A nanobody against an IrrE N-terminal-like domain-containing protein

The target, an IrrE N-terminal-like domain-containing protein from Eubacteriales, was represented by this sequence: MTKYERLMYEAECHGAKVIEIDLGTDKPCGKCVDNIIVINSNINTKEKTCILAEELGHYIKNLGDITDQTEICNKKQELVARRWGFDKAVGLVGLINAFENNCRNAFEIADFLGVTKEYFDQAIDYYRAKYGVMYKIDNYIIYFIPSLGICKMF

The starting binder was a nanobody with this sequence: QLQLVESGGGLVQPGGSLRLSCEASGFTFSTSIMAWYRQAPGKQRELVAFIAPGGGTLYADSVKGRFTISRDNAKNTVYLQMNSLRPEDTAIYYCAKIDYLSLGYTASYWGKGTPVTVSS

Modelled complex:
Amino acid sequence: MTKYERLMYEAECHGAKVIEIDLGTDKPCGKCVDNIIVINSNINTKEKTCILAEELGHYIKNLGDITDQTEICNKKQELVARRWGFDKAVGLVGLINAFENNCRNAFEIADFLGVTKEYFDQAIDYYRAKYGVMYKIDNYIIYFIPSLGICKMF
Amino acid sequence: QLQLVESGGGLVQPGGSLRLSCEASGFTFSTSIMAWYRQAPGKQRELVAFIAPGGGTLYADSVKGRFTISRDNAKNTVYLQMNSLRPEDTAIYYCAKIDYLSLGYTASYWGKGTPVTVSS
Repeated sequence: MTKYERLMYEAECHGAKVIEIDLGTDKPCGKCVDNIIVINSNINTKEKTCILAEELGHYIKNLGDITDQTEICNKKQELVARRWGFDKAVGLVGLINAFENNCRNAFEIADFLGVTKEYFDQAIDYYRAKYGVMYKIDNYIIYFIPSLGICKMF
Repeated sequence: QLQLVESGGGLVQPGGSLRLSCEASGFTFSTSIMAWYRQAPGKQRELVAFIAPGGGTLYADSVKGRFTISRDNAKNTVYLQMNSLRPEDTAIYYCAKIDYLSLGYTASYWGKGTPVTVSS
């Protein structure tokens, strides 16, 4: 099961329906319309995965807003949805899995994770801002500064 | 038996307006995703507008701000209001029903289309 297929299954578990429609462009784009997540069909699977991760994050955020009486800033909502997508499509565990599969550079890691290089770089920028120089998880240390590195202890 | 019958097409001058209608039968209209597509000569059929059962809409970038999709569940009818028409809007316009079947699978059902010509 591809990462794209897993995200579509997760969307259905949250009550969303994922459909692919040619939106008349080759740009990676999508939109959440009510409970329908529309993905541009005229893009590759890596691009679809990244867009779906973001739109699903947006959909889940909107479910939270429906139950909240207070208006939330649209820019803050988009950032939360984007960060949710990064954790789903990349994640610290995803970085560890790429390391265990002998991925040696950002392009190989992005390809292993089934996302675009651009999306991967954005995710790493997010983790660098969130965790700083390094983050320890289980028997691994993930370094974000000066560049992405993974050290396995033992 | 599913039917989608489009009407309202015709010849119109640039800058003009038309309102397309699509009468639907043979399925539960109020819970269905409805859409308008168009196909110009020598080109592939493309999405124009999409309307969810709950009323949420999506438009192709080329028609945003000029076209409005709407639905009347009491009349089993979907509409496309087309304003500020341009020669590049010339096409056969098709009403469509989009069924969500399962994870990653949809089916589309089409009307016969109604021709729209925008010409001086």

The site centred on target strands bearing the hydrophobic residues I19, I21, V33, I36 and V38, with D34 in a loop and E5 and M8 on a nearby helix. The nanobody met this surface mainly through its CDR2 and CDR3 loops. Numbering ran sequentially along each chain and followed no antibody scheme.

All structures and effects on binding were computational predictions, not measurements. Each trial was made on the best design so far, called the template, and compared with it.

Trial 1 made F50R + G56L in CDR2. F50 had rested on the target's I19, I21, V33 and I36, and the G56 backbone had hydrogen-bonded to target D34. The variant was predicted to bind far less tightly than the template, and it could not be placed reliably. Arginine may have brought charge into a hydrophobic patch, or leucine may have distorted the loop at the glycine.

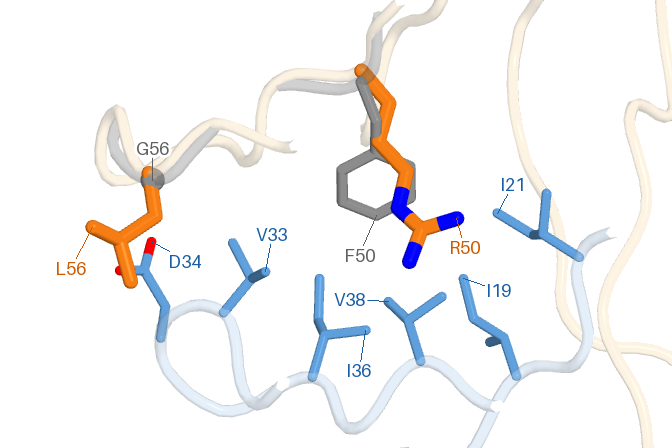
F50R + G56L laid onto the template's pose near target I19, I21, D34 and I36, with old side chains gray, new ones orange and target residues blue. Each close-up shows one of several predicted models, with close polar atoms joined by dashes; the text counts only contacts that most of the models share.

Trial 2 combined L58D + T106L. In CDR2, L58 had touched the target's K31, V33 and V38, while T106 in CDR3 had touched target I19. The computed call was far worse, with no dependable binding geometry. A short, charged aspartate probably suited the valines poorly, although the larger residue at 106 could have contributed.

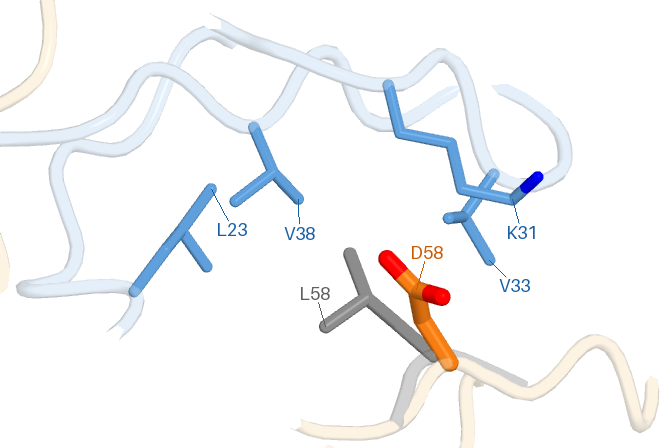
L58D laid onto the template's pose beside target K31, V33 and V38.

Trial 3 introduced Y100I + L103R in CDR3. Y100 had hydrogen-bonded to the target's E12 and lain against its K17, V18 and I19, while L103 had met target M8 and Y9. Predicted affinity decreased sharply, and the arrangement of the complex became uncertain. Lost tyrosine contacts or a new charge against the helix could each have been responsible.

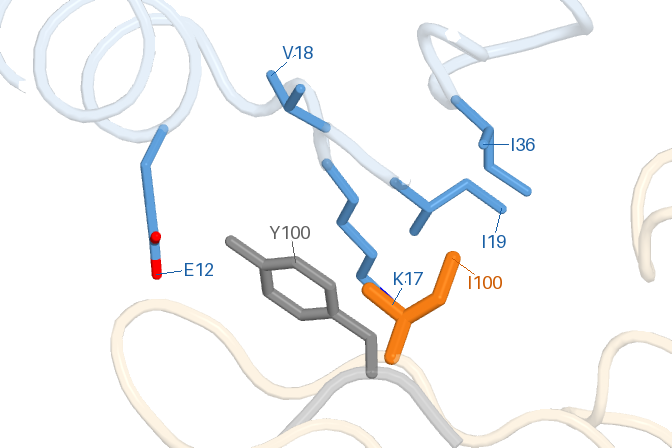
Y100I laid onto the template's pose beside target E12, K17, V18 and I19.

Trial 4 tested T106V, at the threonine lying against target I19. With this substitution the modelled complex stayed about as strong as before, and the template was unchanged. The similarly shaped valine kept the contact, suggesting that the threonine hydroxyl had mattered little.

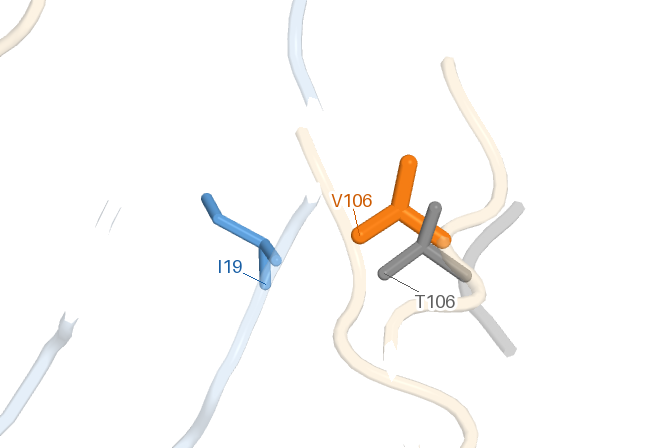
T106V beside target I19.

Trial 5 made A52F + G55H in CDR2. A52 had grazed the target's V33, D34 and I36, and G55 had just reached the same D34. The variant lost much of its predicted affinity and had no well-defined position on the target. One or both rings may have been too bulky so near the D34 loop.

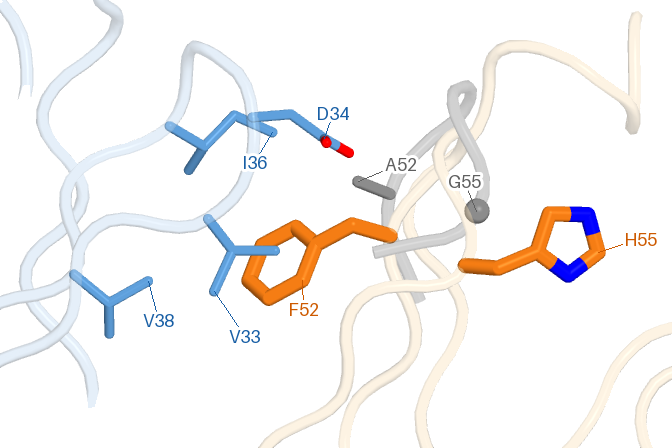
A52F + G55H beside target V33, D34 and I36.

Trial 6 tested F50L, replacing the ring that covered the target's I19, I21, V33 and I36. The variant was predicted to bind about as tightly as the template and was not carried forward. Leucine only brushed target I19 and I21, so the contacts did not explain the tolerance. Remaining hydrophobic may have been enough here.

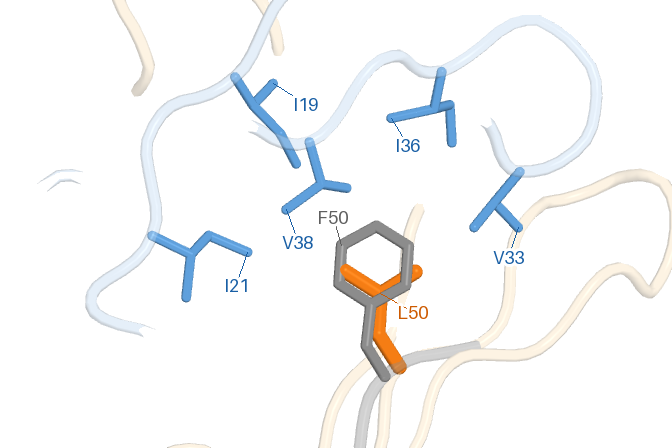
F50L among target I19, I21, V33 and I36.

Trial 7 paired F50I + Y100W. F50 had occupied the hydrophobic patch, and Y100 had spanned the target's E12 and K17 through I19. The prediction was far worse, and it yielded no trustworthy contacts. Isoleucine branches closer to the backbone than leucine, and tryptophan is larger than tyrosine, so either could have fitted badly.

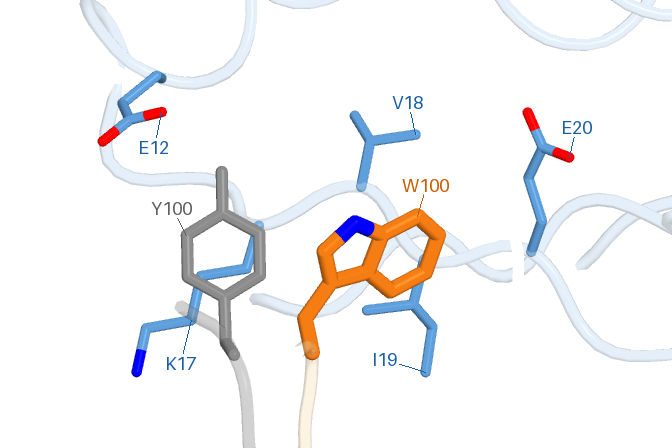
Y100W laid onto the template's pose beside target E12, K17 and I19.

Trial 8 combined G55L + L58E. G55 had lightly touched target D34, and L58 had leaned on the target's K31, V33 and V38. Computed affinity fell steeply, leaving the binding mode unresolved. A carboxylate beside the valines was a plausible cause despite the nearby lysine, as was added bulk at 55.

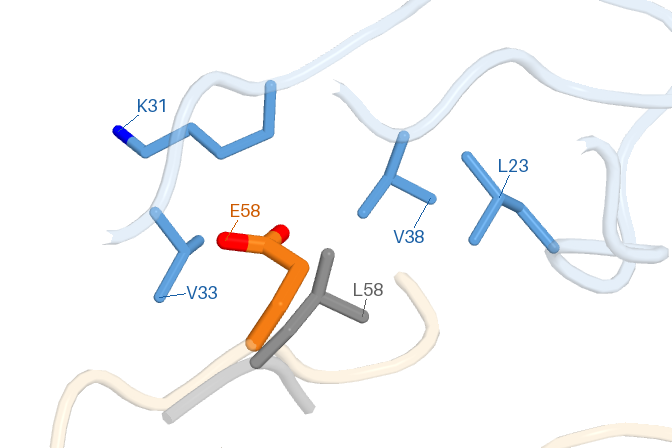
L58E beside target L23, K31, V33 and V38.

Trial 9 made I33Y + L58D. The binder's I33, in CDR1, had contacted target I36, and L58 had covered target K31, V33 and V38. Owing to the pair, the modelled complex weakened greatly and lacked a reliable geometry. This again suggested that an acid was unsuitable at 58, but the acid had always come with another substitution, here a bulky tyrosine.

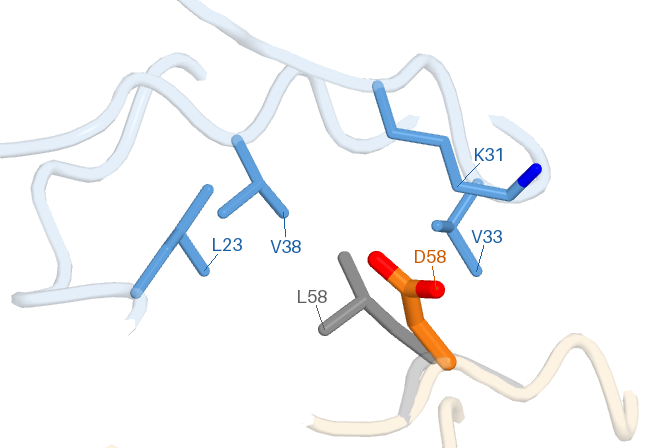
L58D laid onto the template's pose near target L23, K31, V33 and V38.

Trial 10 introduced G55I + I98Y. Both old residues had made only glancing contact, G55 with target D34 and I98, in CDR3, with target I21. The variant suffered a large loss of predicted affinity and could not be positioned with confidence. Light contact apparently did not guarantee room for a larger side chain.

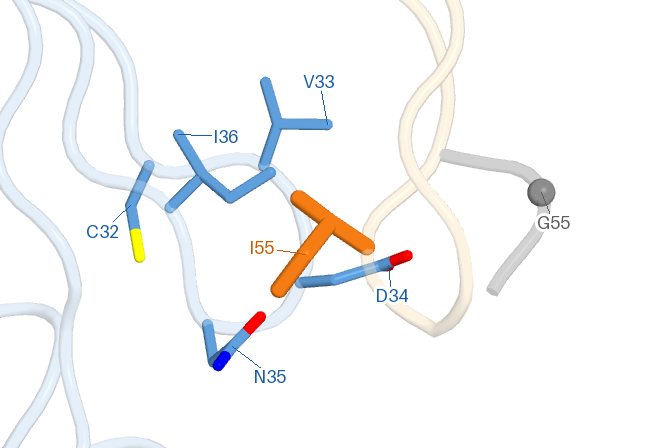
G55I laid onto the template's pose beside target V33, D34 and N35.

Trial 11 combined T106V + S108F in CDR3. T106 had rested on target I19, whereas S108 had made no lasting contact. The variant was predicted to bind more tightly and became the template. V106 stayed on target I19, F108 grazed target I21, and the binder's G104 gained a backbone-to-backbone hydrogen bond with target E20. Since T106V alone had been neutral, the gain likely came from phenylalanine, by itself or with the valine, perhaps by settling CDR3 against the strand.

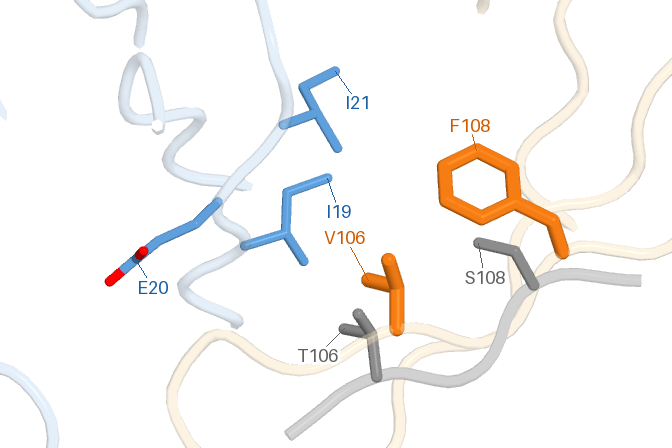
T106V + S108F beside target I19, E20 and I21.

Trial 12 tested A52S, where alanine had skimmed the target's V33, D34 and I36. The computed call was no real difference, and alanine was retained. Serine formed a hydrogen bond to target D34, which may only have repaid the cost of taking both groups out of water.

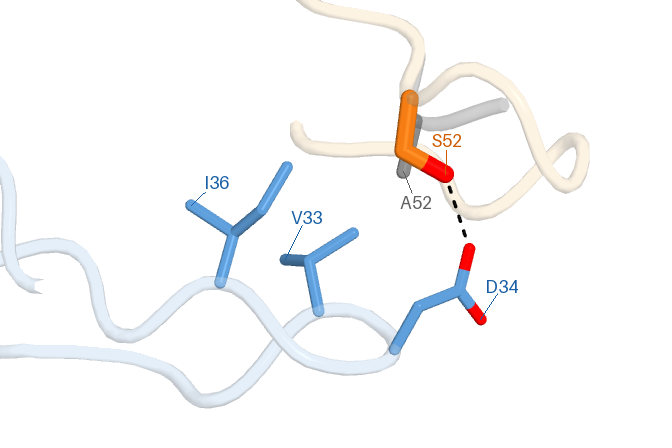
A52S beside target V33, D34 and I36.

Trial 13 made G104Y + Y105I in CDR3. The G104 backbone had hydrogen-bonded to the backbone of target V18 and E20, and Y105 had just reached that V18. Predicted affinity decreased, so the template stood. Y104 lay against the target's helical E5 and M8 without the backbone bonds, and I105 made no persistent contact. Elsewhere, framework L47 gained contact with target I21 while F50 lost target I19. The new packing apparently did not compensate for the lost pairing with the strand.

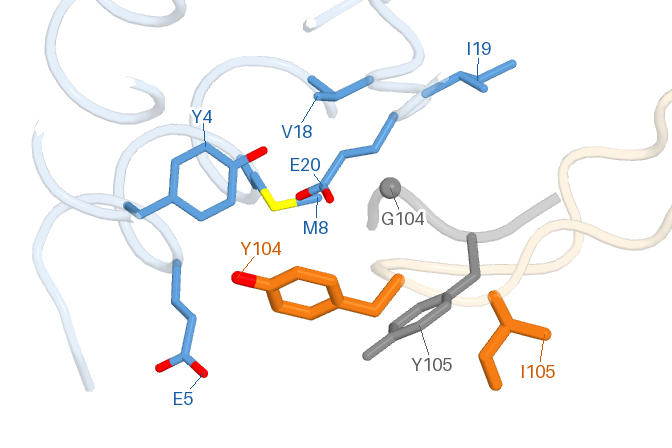
G104Y + Y105I near target E5, M8, V18 and E20.

Trial 14 tested Y100P. In this template, tyrosine had hydrogen-bonded to the target's E12 and touched its K17 and I19. With proline the modelled complex strengthened, and the variant became the template. P100 touched only target I19, and V106 now reached target I21, although L103 lost contact with target M8 and G104 lost its bond to target V18. Contacts alone did not account for the gain. Proline restricts the backbone and may have held CDR3 in a shape suited to the site.

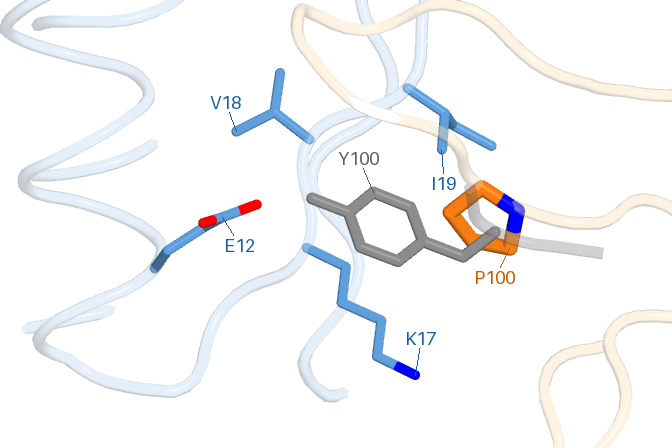
Y100P beside target E12, K17, V18 and I19.

Trial 15 introduced A52K, at an alanine that now sat against target D34. The variant lost a great deal of predicted affinity. Lysine formed a salt bridge with that D34 and touched target V33 and I36, while P100 gained target K17. However, F50 lost its contacts with the same V33 and I36, and G56 lost its hydrogen bond to target D34. The long side chain seemed to displace interactions worth more than those it made.

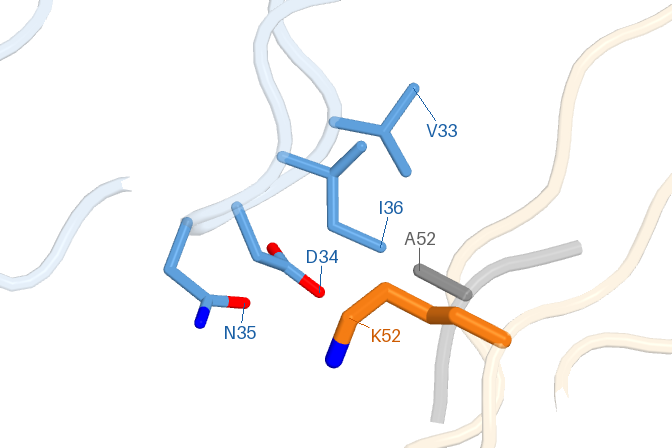
A52K beside target V33, D34, N35 and I36.

Trial 16 tested S102P, at a CDR3 serine with no sustained target contact. The variant was expected to bind about as tightly as the template and was not adopted. Proline made no steady contact either, and stiffening this part of the loop apparently offered little.

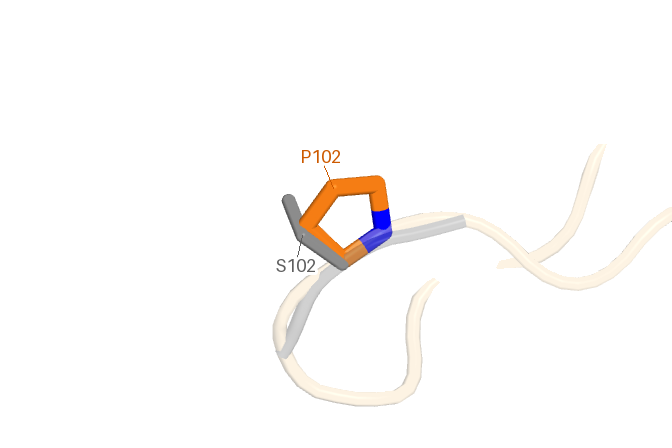
S102P, with no target residue close enough to be drawn.

Trial 17 made G104I, where the glycine backbone had paired with that of target E20. The computed call was far worse. Isoleucine touched the target's M8 and E20, but the backbone bond disappeared and V106 lost target I21. As with tyrosine at this position, a bulky side chain probably kept the two backbones apart.

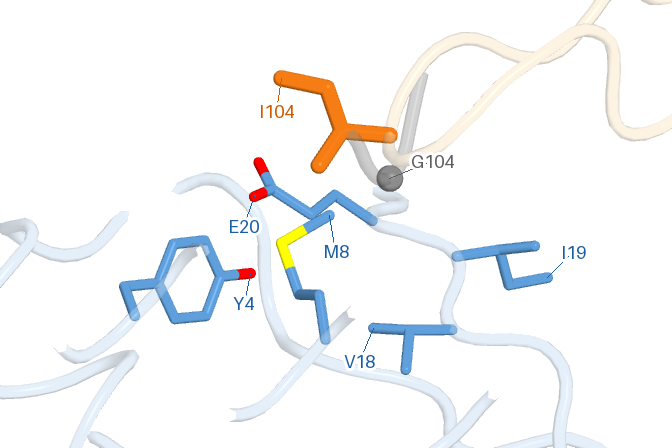
G104I near target M8, V18, I19 and E20.

The best design overall came from trial 14 and carried Y100P + T106V + S108F. It was predicted to bind far better than the start, with a confidently modelled interface. Its sequence was: QLQLVESGGGLVQPGGSLRLSCEASGFTFSTSIMAWYRQAPGKQRELVAFIAPGGGTLYADSVKGRFTISRDNAKNTVYLQMNSLRPEDTAIYYCAKIDPLSLGYVAFYWGKGTPVTVSS

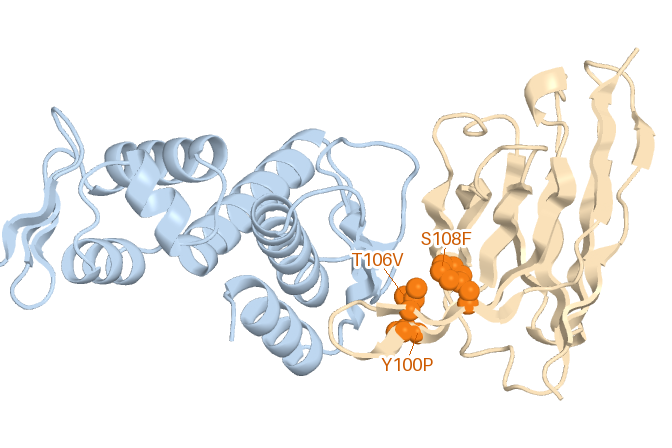
The whole final complex, with the target pale blue, the binder pale orange and the side chains of Y100P + T106V + S108F as orange spheres.

The predictions favored hydrophobic side chains over the target's strands. The binder's I33 met target I36, its F50 covered target I19, I21, V33, I36 and V38, and its L58 lay on target K31, V33 and V38. Leucine was tolerated at 50. Beside target D34, the predictions favored small binder residues: alanine or serine at 52, and glycines at 55 and 56, the latter supplying a backbone hydrogen bond. In CDR3 they favored proline at 100 against target I19, valine at 106 across target I19 and I21, and phenylalanine at 108. L103 rested by target E5, and glycine at 104 paired with the backbone of target E20.

The clearest things to avoid were lysine at binder position 52 and bulk at 104, where new side-chain contacts came at the expense of backbone hydrogen bonds and neighbouring packing. Acids at 58, arginine at 50 or 103, and large residues at 55 or 56 also appeared unfavorable, though that evidence came only from paired substitutions.